Interviewer: The target is an alpha/beta fold hydrolase from Achromobacter.

Target sequence: MSTRQPSGRAGGVTQLEALPLDGGETLAPVRLAWARYGPPPERARAVVLLLHGISGSHQALLAAEGEVHPDAGWASPWLGPGAALDTRDTCVLAPNALGSCFGSSAPIGAAASAFPDISIADGVRLQGEWLRAIGVERLDAVVGYSYGGYQAFQWAVAAPLPVGRVVALASAPR

Starting minibinder: SIDELLKSKKVRDFIDELLKEIVKDKTPTIYNGKPVKKAEVVYIGPSIKDIPEDILKKLKEKGLKVTDFKSV

Here is the predicted structure of the unmutated complex.
Amino acid sequence: MSTRQPSGRAGGVTQLEALPLDGGETLAPVRLAWARYGPPPERARAVVLLLHGISGSHQALLAAEGEVHPDAGWASPWLGPGAALDTRDTCVLAPNALGSCFGSSAPIGAAASAFPDISIADGVRLQGEWLRAIGVERLDAVVGYSYGGYQAFQWAVAAPLPVGRVVALASAPR
Amino acid sequence: SIDELLKSKKVRDFIDELLKEIVKDKTPTIYNGKPVKKAEVVYIGPSIKDIPEDILKKLKEKGLKVTDFKSV
């Protein structure tokens, strides 16, 4: 057992067979990259979902960093051993935003015009499917930052899994 | 911007205490397809007016209150 890994960080890519979209199209297959800080959900005292924004191209860089510690700074004061989100016993899950995950199969260049419209609700539904696939059946909180705050609102109005509290740390969308 | 708000110690301390409270509350929130039972929506941003009106309407229809940081 490594005594050097203080957060218990892990991660993965979860592939799902299909995601029907609000616009009528179906993405198949769908891949979602994610990171975990702290113990796996079955050994955690609490399970929290951290959401970076779903953004246009000029903000995708911050969302893509969801595969690493969110060192863009917004969550680091509250995430870690002994922090408010104490990674010694809290499972903190951070997915790449939908649309950013379509970056692995995402539109590049001319193909971008054929990529289907992705709604905030589509992204939240994908998150629900992903969470079930990794054994999560309930969240103690969804915490959304910036554009991730709109996904958090979507969780509040149409949660695909039970959730305790929703926190939106957001500026107005454009 | 939210980045500017997060520079405030008062905002950071509020978030700190909020997150500590959240992780300690284990009360079940949804069962049998009902809405999130104890869901609380906390908004921390420049203005609650910046929340899209269709979102605010949907929250009200679900019986969800938005707690604005200014009330702290």

Designer: All structures and outcomes here are computed predictions, and real binding may differ.

Interviewer: Is predicted binding preserved with K58V?

Designer: Yes, essentially preserved. In the binder's third helix, lysine and valine both rest against the target's Val157, so this contact seems not to need a long, charged side chain. The starting design remains the parent.

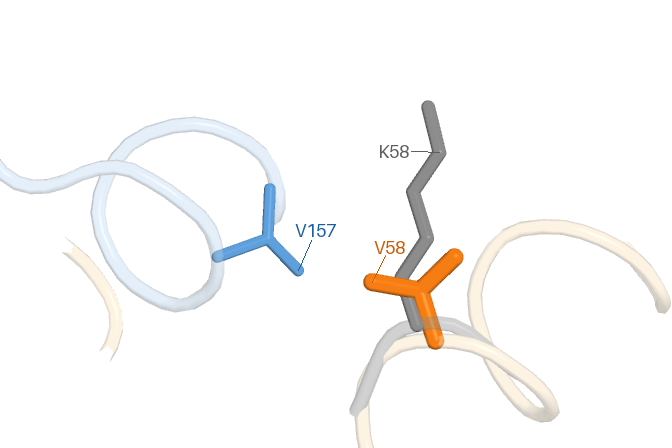
K58V beside target Val157, with the old side chain gray, the new one orange and target residues blue. In every panel, a dashed line is a polar contact in that particular model; some don't hold up in repeat predictions, and the text doesn't count them.

Interviewer: Do L18Y, E40L and G45M together make the binder stick better in the model?

Designer: No, predicted binding is worse, so the parent stays. The binder's Met45 gains a backbone hydrogen bond with target Ala170, and Tyr18 keeps the contact with target Val167. But leucine at strand position 40 cannot form glutamate's salt bridge to target Arg165, and the binder's Arg12 and Asp16 leave target Trp78. Either loss could matter.

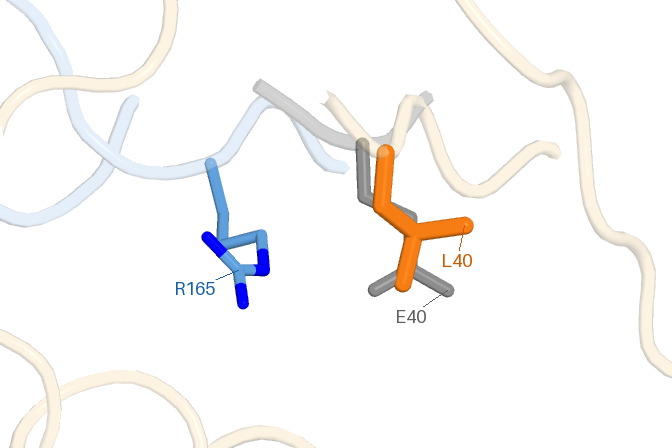
E40L beside target Arg165.

Interviewer: How does a candidate with D3L, I30V and L59Y compare with the parent in predicted affinity?

Designer: It falls short and is dropped. The binder's Val30 and Tyr59 gain hydrogen bonds to the backbone of target Val163 and Phe153, respectively, while Leu3 trades a hydrogen bond to target Tyr145 for packing. The binder's Pro52, Ile55 and Lys58 lose contacts, perhaps because the bulkier Tyr59 shifts the third helix.

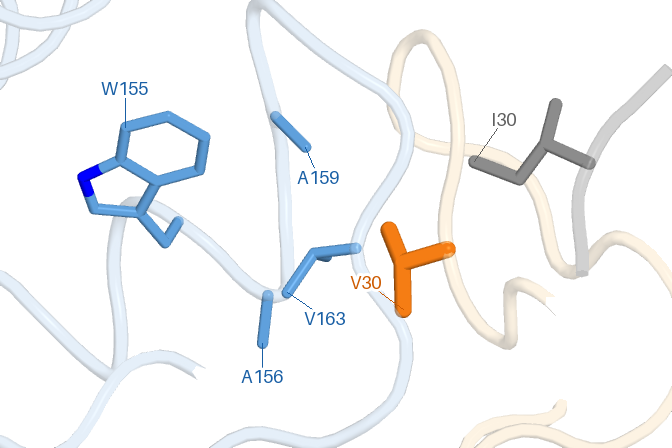
I30V with target Trp155, Ala156, Ala159 and Val163, the old binder overlaid on the new pose.

Interviewer: Does K24N compromise predicted recognition of the target?

Designer: No, it improves, and this candidate becomes the parent. Lys24, ending the binder's second helix, has no stable partner, whereas asparagine hydrogen-bonds to target Arg45. A neutral amide plausibly suits that neighbor better than another positive charge.

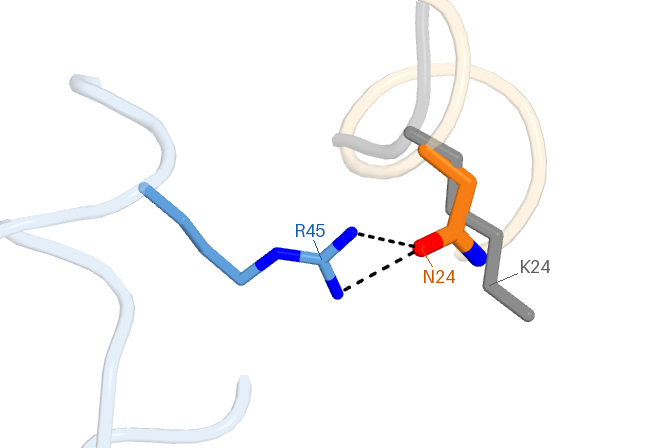
K24N beside target Arg45.

Interviewer: Is the I44Y candidate expected to bind more tightly than the parent?

Designer: No, far less tightly, so Ile44 stays. Both residues pair the binder's strand with the backbone of target Ala168 and Ala170 and touch Leu169. However, the binder's Tyr43 loses its hydrogen bond to Ala170, and its Asp50 leaves target Ala172. The ring may be too bulky here, disturbing the adjoining stretch.

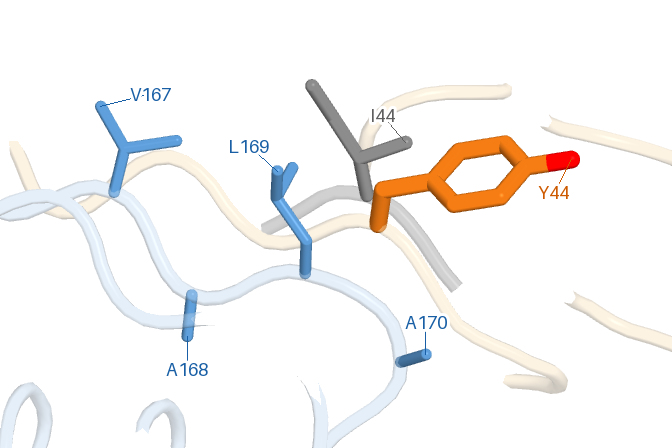
I44Y with target Val167, Ala168, Leu169 and Ala170.

Interviewer: Is modelled binding preserved with E4D, D16R and V41L?

Designer: Yes, it is about level, and the parent is unchanged. Binder position 4 has no lasting contact either way, Arg16 lies against target Trp78 as aspartate does, and Leu41 keeps valine's hydrophobic contacts with target Phe153 and Val166.

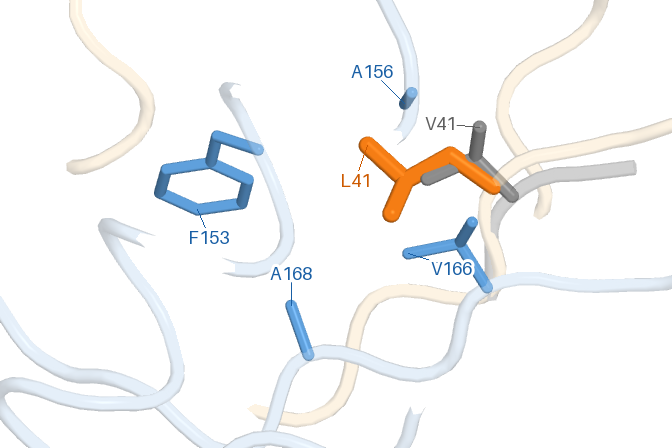
V41L with target Phe153, Ala156, Val166 and Ala168.

Interviewer: Do L19I, E40K and L59M make the binder stick better in the prediction?

Designer: No, they make it much worse, and none is kept. The binder's Ile19 and Met59 retain their contacts and add target Ala84 and Phe153, respectively. Lys40 keeps its backbone pairing but replaces the salt bridge with a positive charge beside target Arg165. Repulsion is the likeliest explanation, though that substitution isn't isolated.

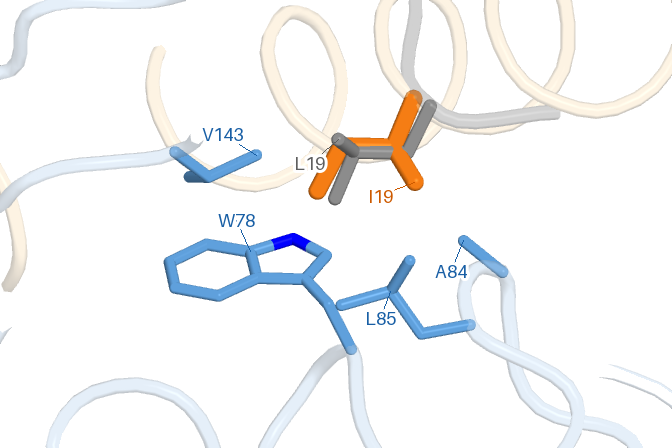
L19I with target Trp78, Ala84, Leu85 and Val143.

Interviewer: How does predicted affinity compare after D25T, K26I and L64I?

Designer: It is below the parent's, so the parent stands. The binder's loop gives up salt bridges from Asp25 to target Arg165 and from Lys26 to target Asp140, plus Lys26's hydrogen bond to the backbone of target Arg45. Uncharged replacements seem poorly matched to this charged patch. The binder's Ile64 also only grazes target Ala156.

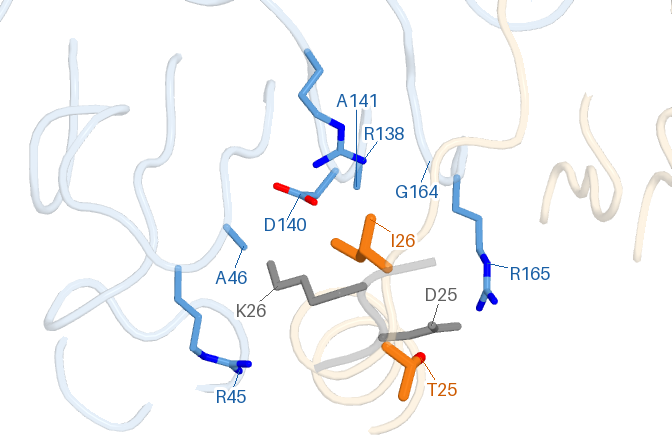
K26I and D25T with target Arg45, Arg138, Asp140 and Arg165.

Interviewer: Does D16M compromise recognition in the model?

Designer: Yes, predicted recognition suffers, so Asp16 stays. Methionine in the second helix still touches target Trp78, while the binder's distant Pro46, Asp50 and Lys58 lose contacts. The local contacts don't explain this result.

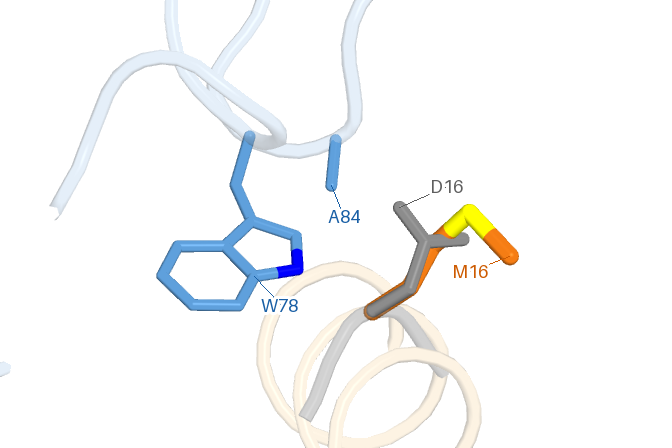
D16M with target Trp78 and Ala84.

Interviewer: With I2L, L19F and T27Y, is the binder predicted to hold more tightly?

Designer: Yes, more tightly, making this the new parent. In the binder's first helix, Leu2 picks up target Tyr145 and Ser146 while leaving Ser171. Phe19 keeps target Trp78 and Leu85 and also reaches Ala84 and Val143, apparently filling that hydrophobic patch better. Tyr27 lies against target Arg165, where threonine has no steady partner. Any of them could contribute.

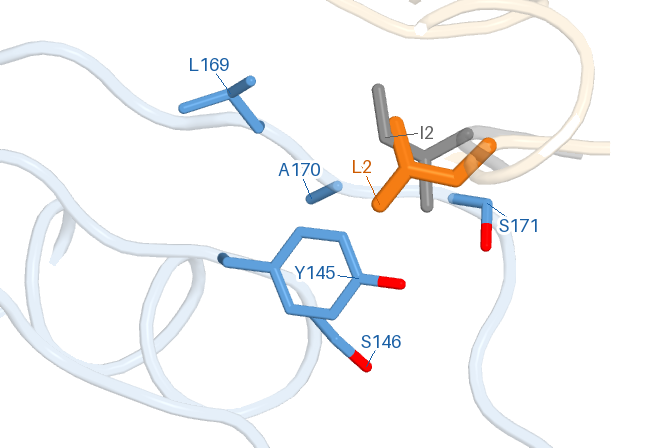
I2L with target Tyr145, Ser146, Leu169, Ala170 and Ser171.

Interviewer: Is predicted binding preserved with Y27H, G33I and G45F?

Designer: No, it is greatly reduced, and the parent is retained. The binder's His27 loses target Arg165, and position 33 stays out of contact. Phe45 gains packing and a backbone hydrogen bond with target Ala170, but the binder's Tyr43 loses its own bond there, and its Lys26 loses the salt bridge to target Asp140. Replacing loop glycines may also strain the binder.

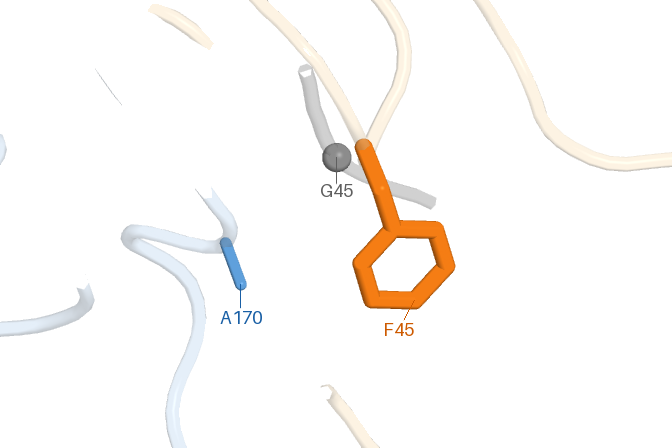
G45F beside target Ala170.

Interviewer: Are R12Q, V23I and K62L expected to make it stick better?

Designer: No, worse, so they are set aside. The binder's Ile23 adds a contact with target Arg45, and Leu62 keeps target Val157. But Gln12 loses arginine's packing on target Pro77 and Trp78 and its hydrogen bond with Trp78, which may outweigh the gain.

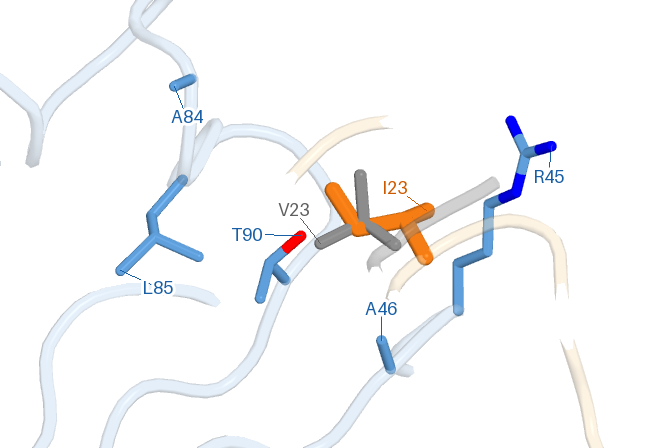
V23I with target Arg45, Ala46, Ala84, Leu85 and Thr90.

Interviewer: How does the candidate carrying D3E, T29G and E53K compare in modelled affinity?

Designer: It outperforms the parent and replaces it. The binder's Glu3 loses the hydrogen bond to target Tyr145, Gly29 gives up packing on target Pro162 and Val163, and position 53 has no steady contact either way. The binder's Tyr27 gains a backbone hydrogen bond to target Arg138. Glycine might let that loop settle, but the contacts don't clearly explain the improvement.

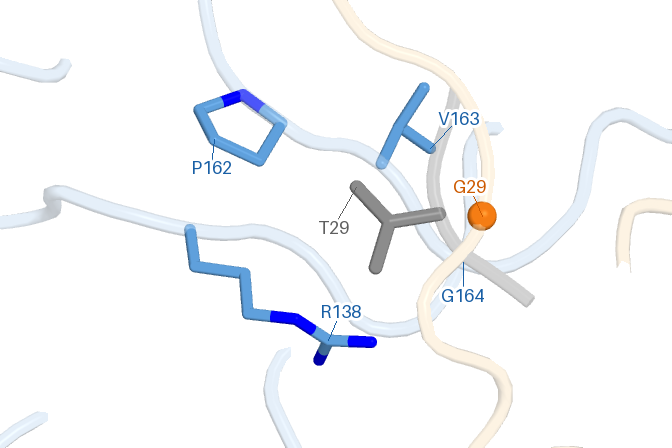
T29G with target Arg138, Pro162, Val163 and Gly164.

Interviewer: Does F19H compromise predicted recognition?

Designer: Yes, severely, so Phe19 stays. Histidine keeps target Leu85 but loses Trp78, Ala84 and Val143, instead touching Asp86 and hydrogen-bonding to Asp89 and Thr90. The polar ring appears to turn away from the hydrophobic patch, and its new bonds don't compensate.

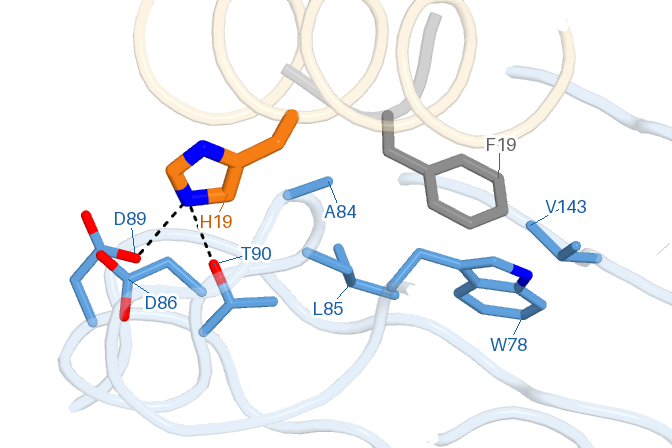
F19H with target Trp78, Ala84, Leu85, Asp86, Asp89, Thr90 and Val143.

Interviewer: Does P52I give tighter computed binding than the parent?

Designer: No, far weaker, and it is dropped. Just before the binder's third helix, isoleucine keeps target Tyr150 but exchanges Pro173 for Phe153. The binder's Asp50 and Ile51 lose target Ala172 and Phe153, respectively, suggesting that proline's rigidity positions this loop.

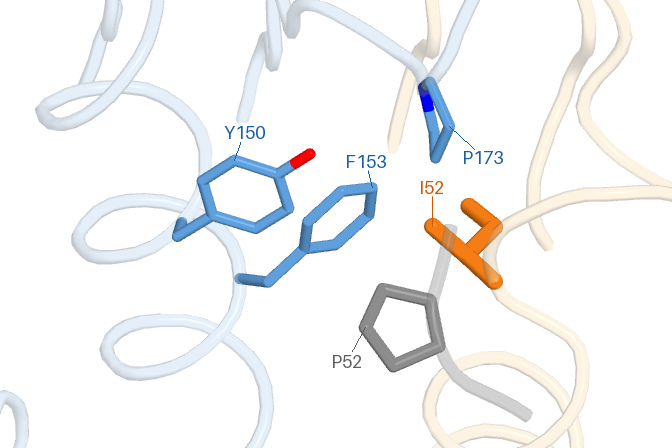
P52I with target Tyr150, Phe153 and Pro173.

Interviewer: Which design is best overall, and what does this target want?

Designer: The best carries I2L, D3E, L19F, K24N, T27Y, T29G and E53K. It is predicted to bind far better than the start, with a confidently modelled interface.

Final sequence: SLEELLKSKKVRDFIDELFKEIVNDKYPGIYNGKPVKKAEVVYIGPSIKDIPKDILKKLKEKGLKVTDFKSV

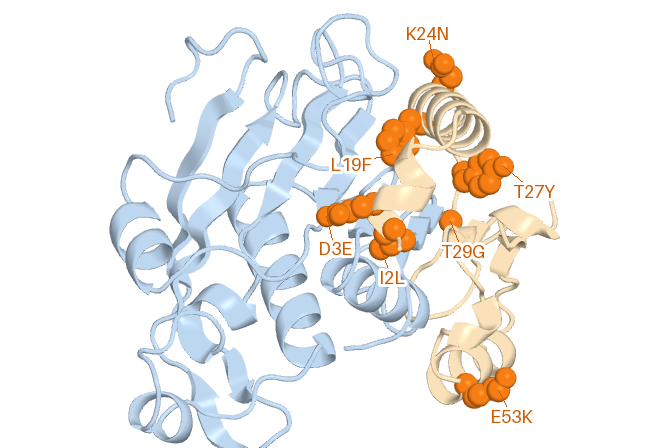
The final complex, with the target pale blue, the binder pale orange and substituted side chains as orange spheres.

Designer: The predictions favor a binder strand at positions 40 to 44 paired with the backbone of target Val166, Ala168 and Ala170, with isoleucine rather than tyrosine at 44. Hydrophobic side chains flank it: binder Leu2 against target Tyr145 and Leu169, Phe19 against Trp78, Leu85 and Val143, and Ile51, Ile55 and Leu59 against Phe153. The adjoining loop prefers proline at 52.

At the charged patch, they favor binder Asn24 beside target Arg45. Grouped substitutions suggest, less firmly, keeping Glu40 and Asp25 near target Arg165, Lys26 near Asp140, and Arg12 against Trp78.

They disfavor histidine at binder position 19, methionine at 16, and probably positive charge at 40 or bulk at 45. Extra hydrogen bonds offer no predicted benefit in the candidates that also lose established packing or salt bridges.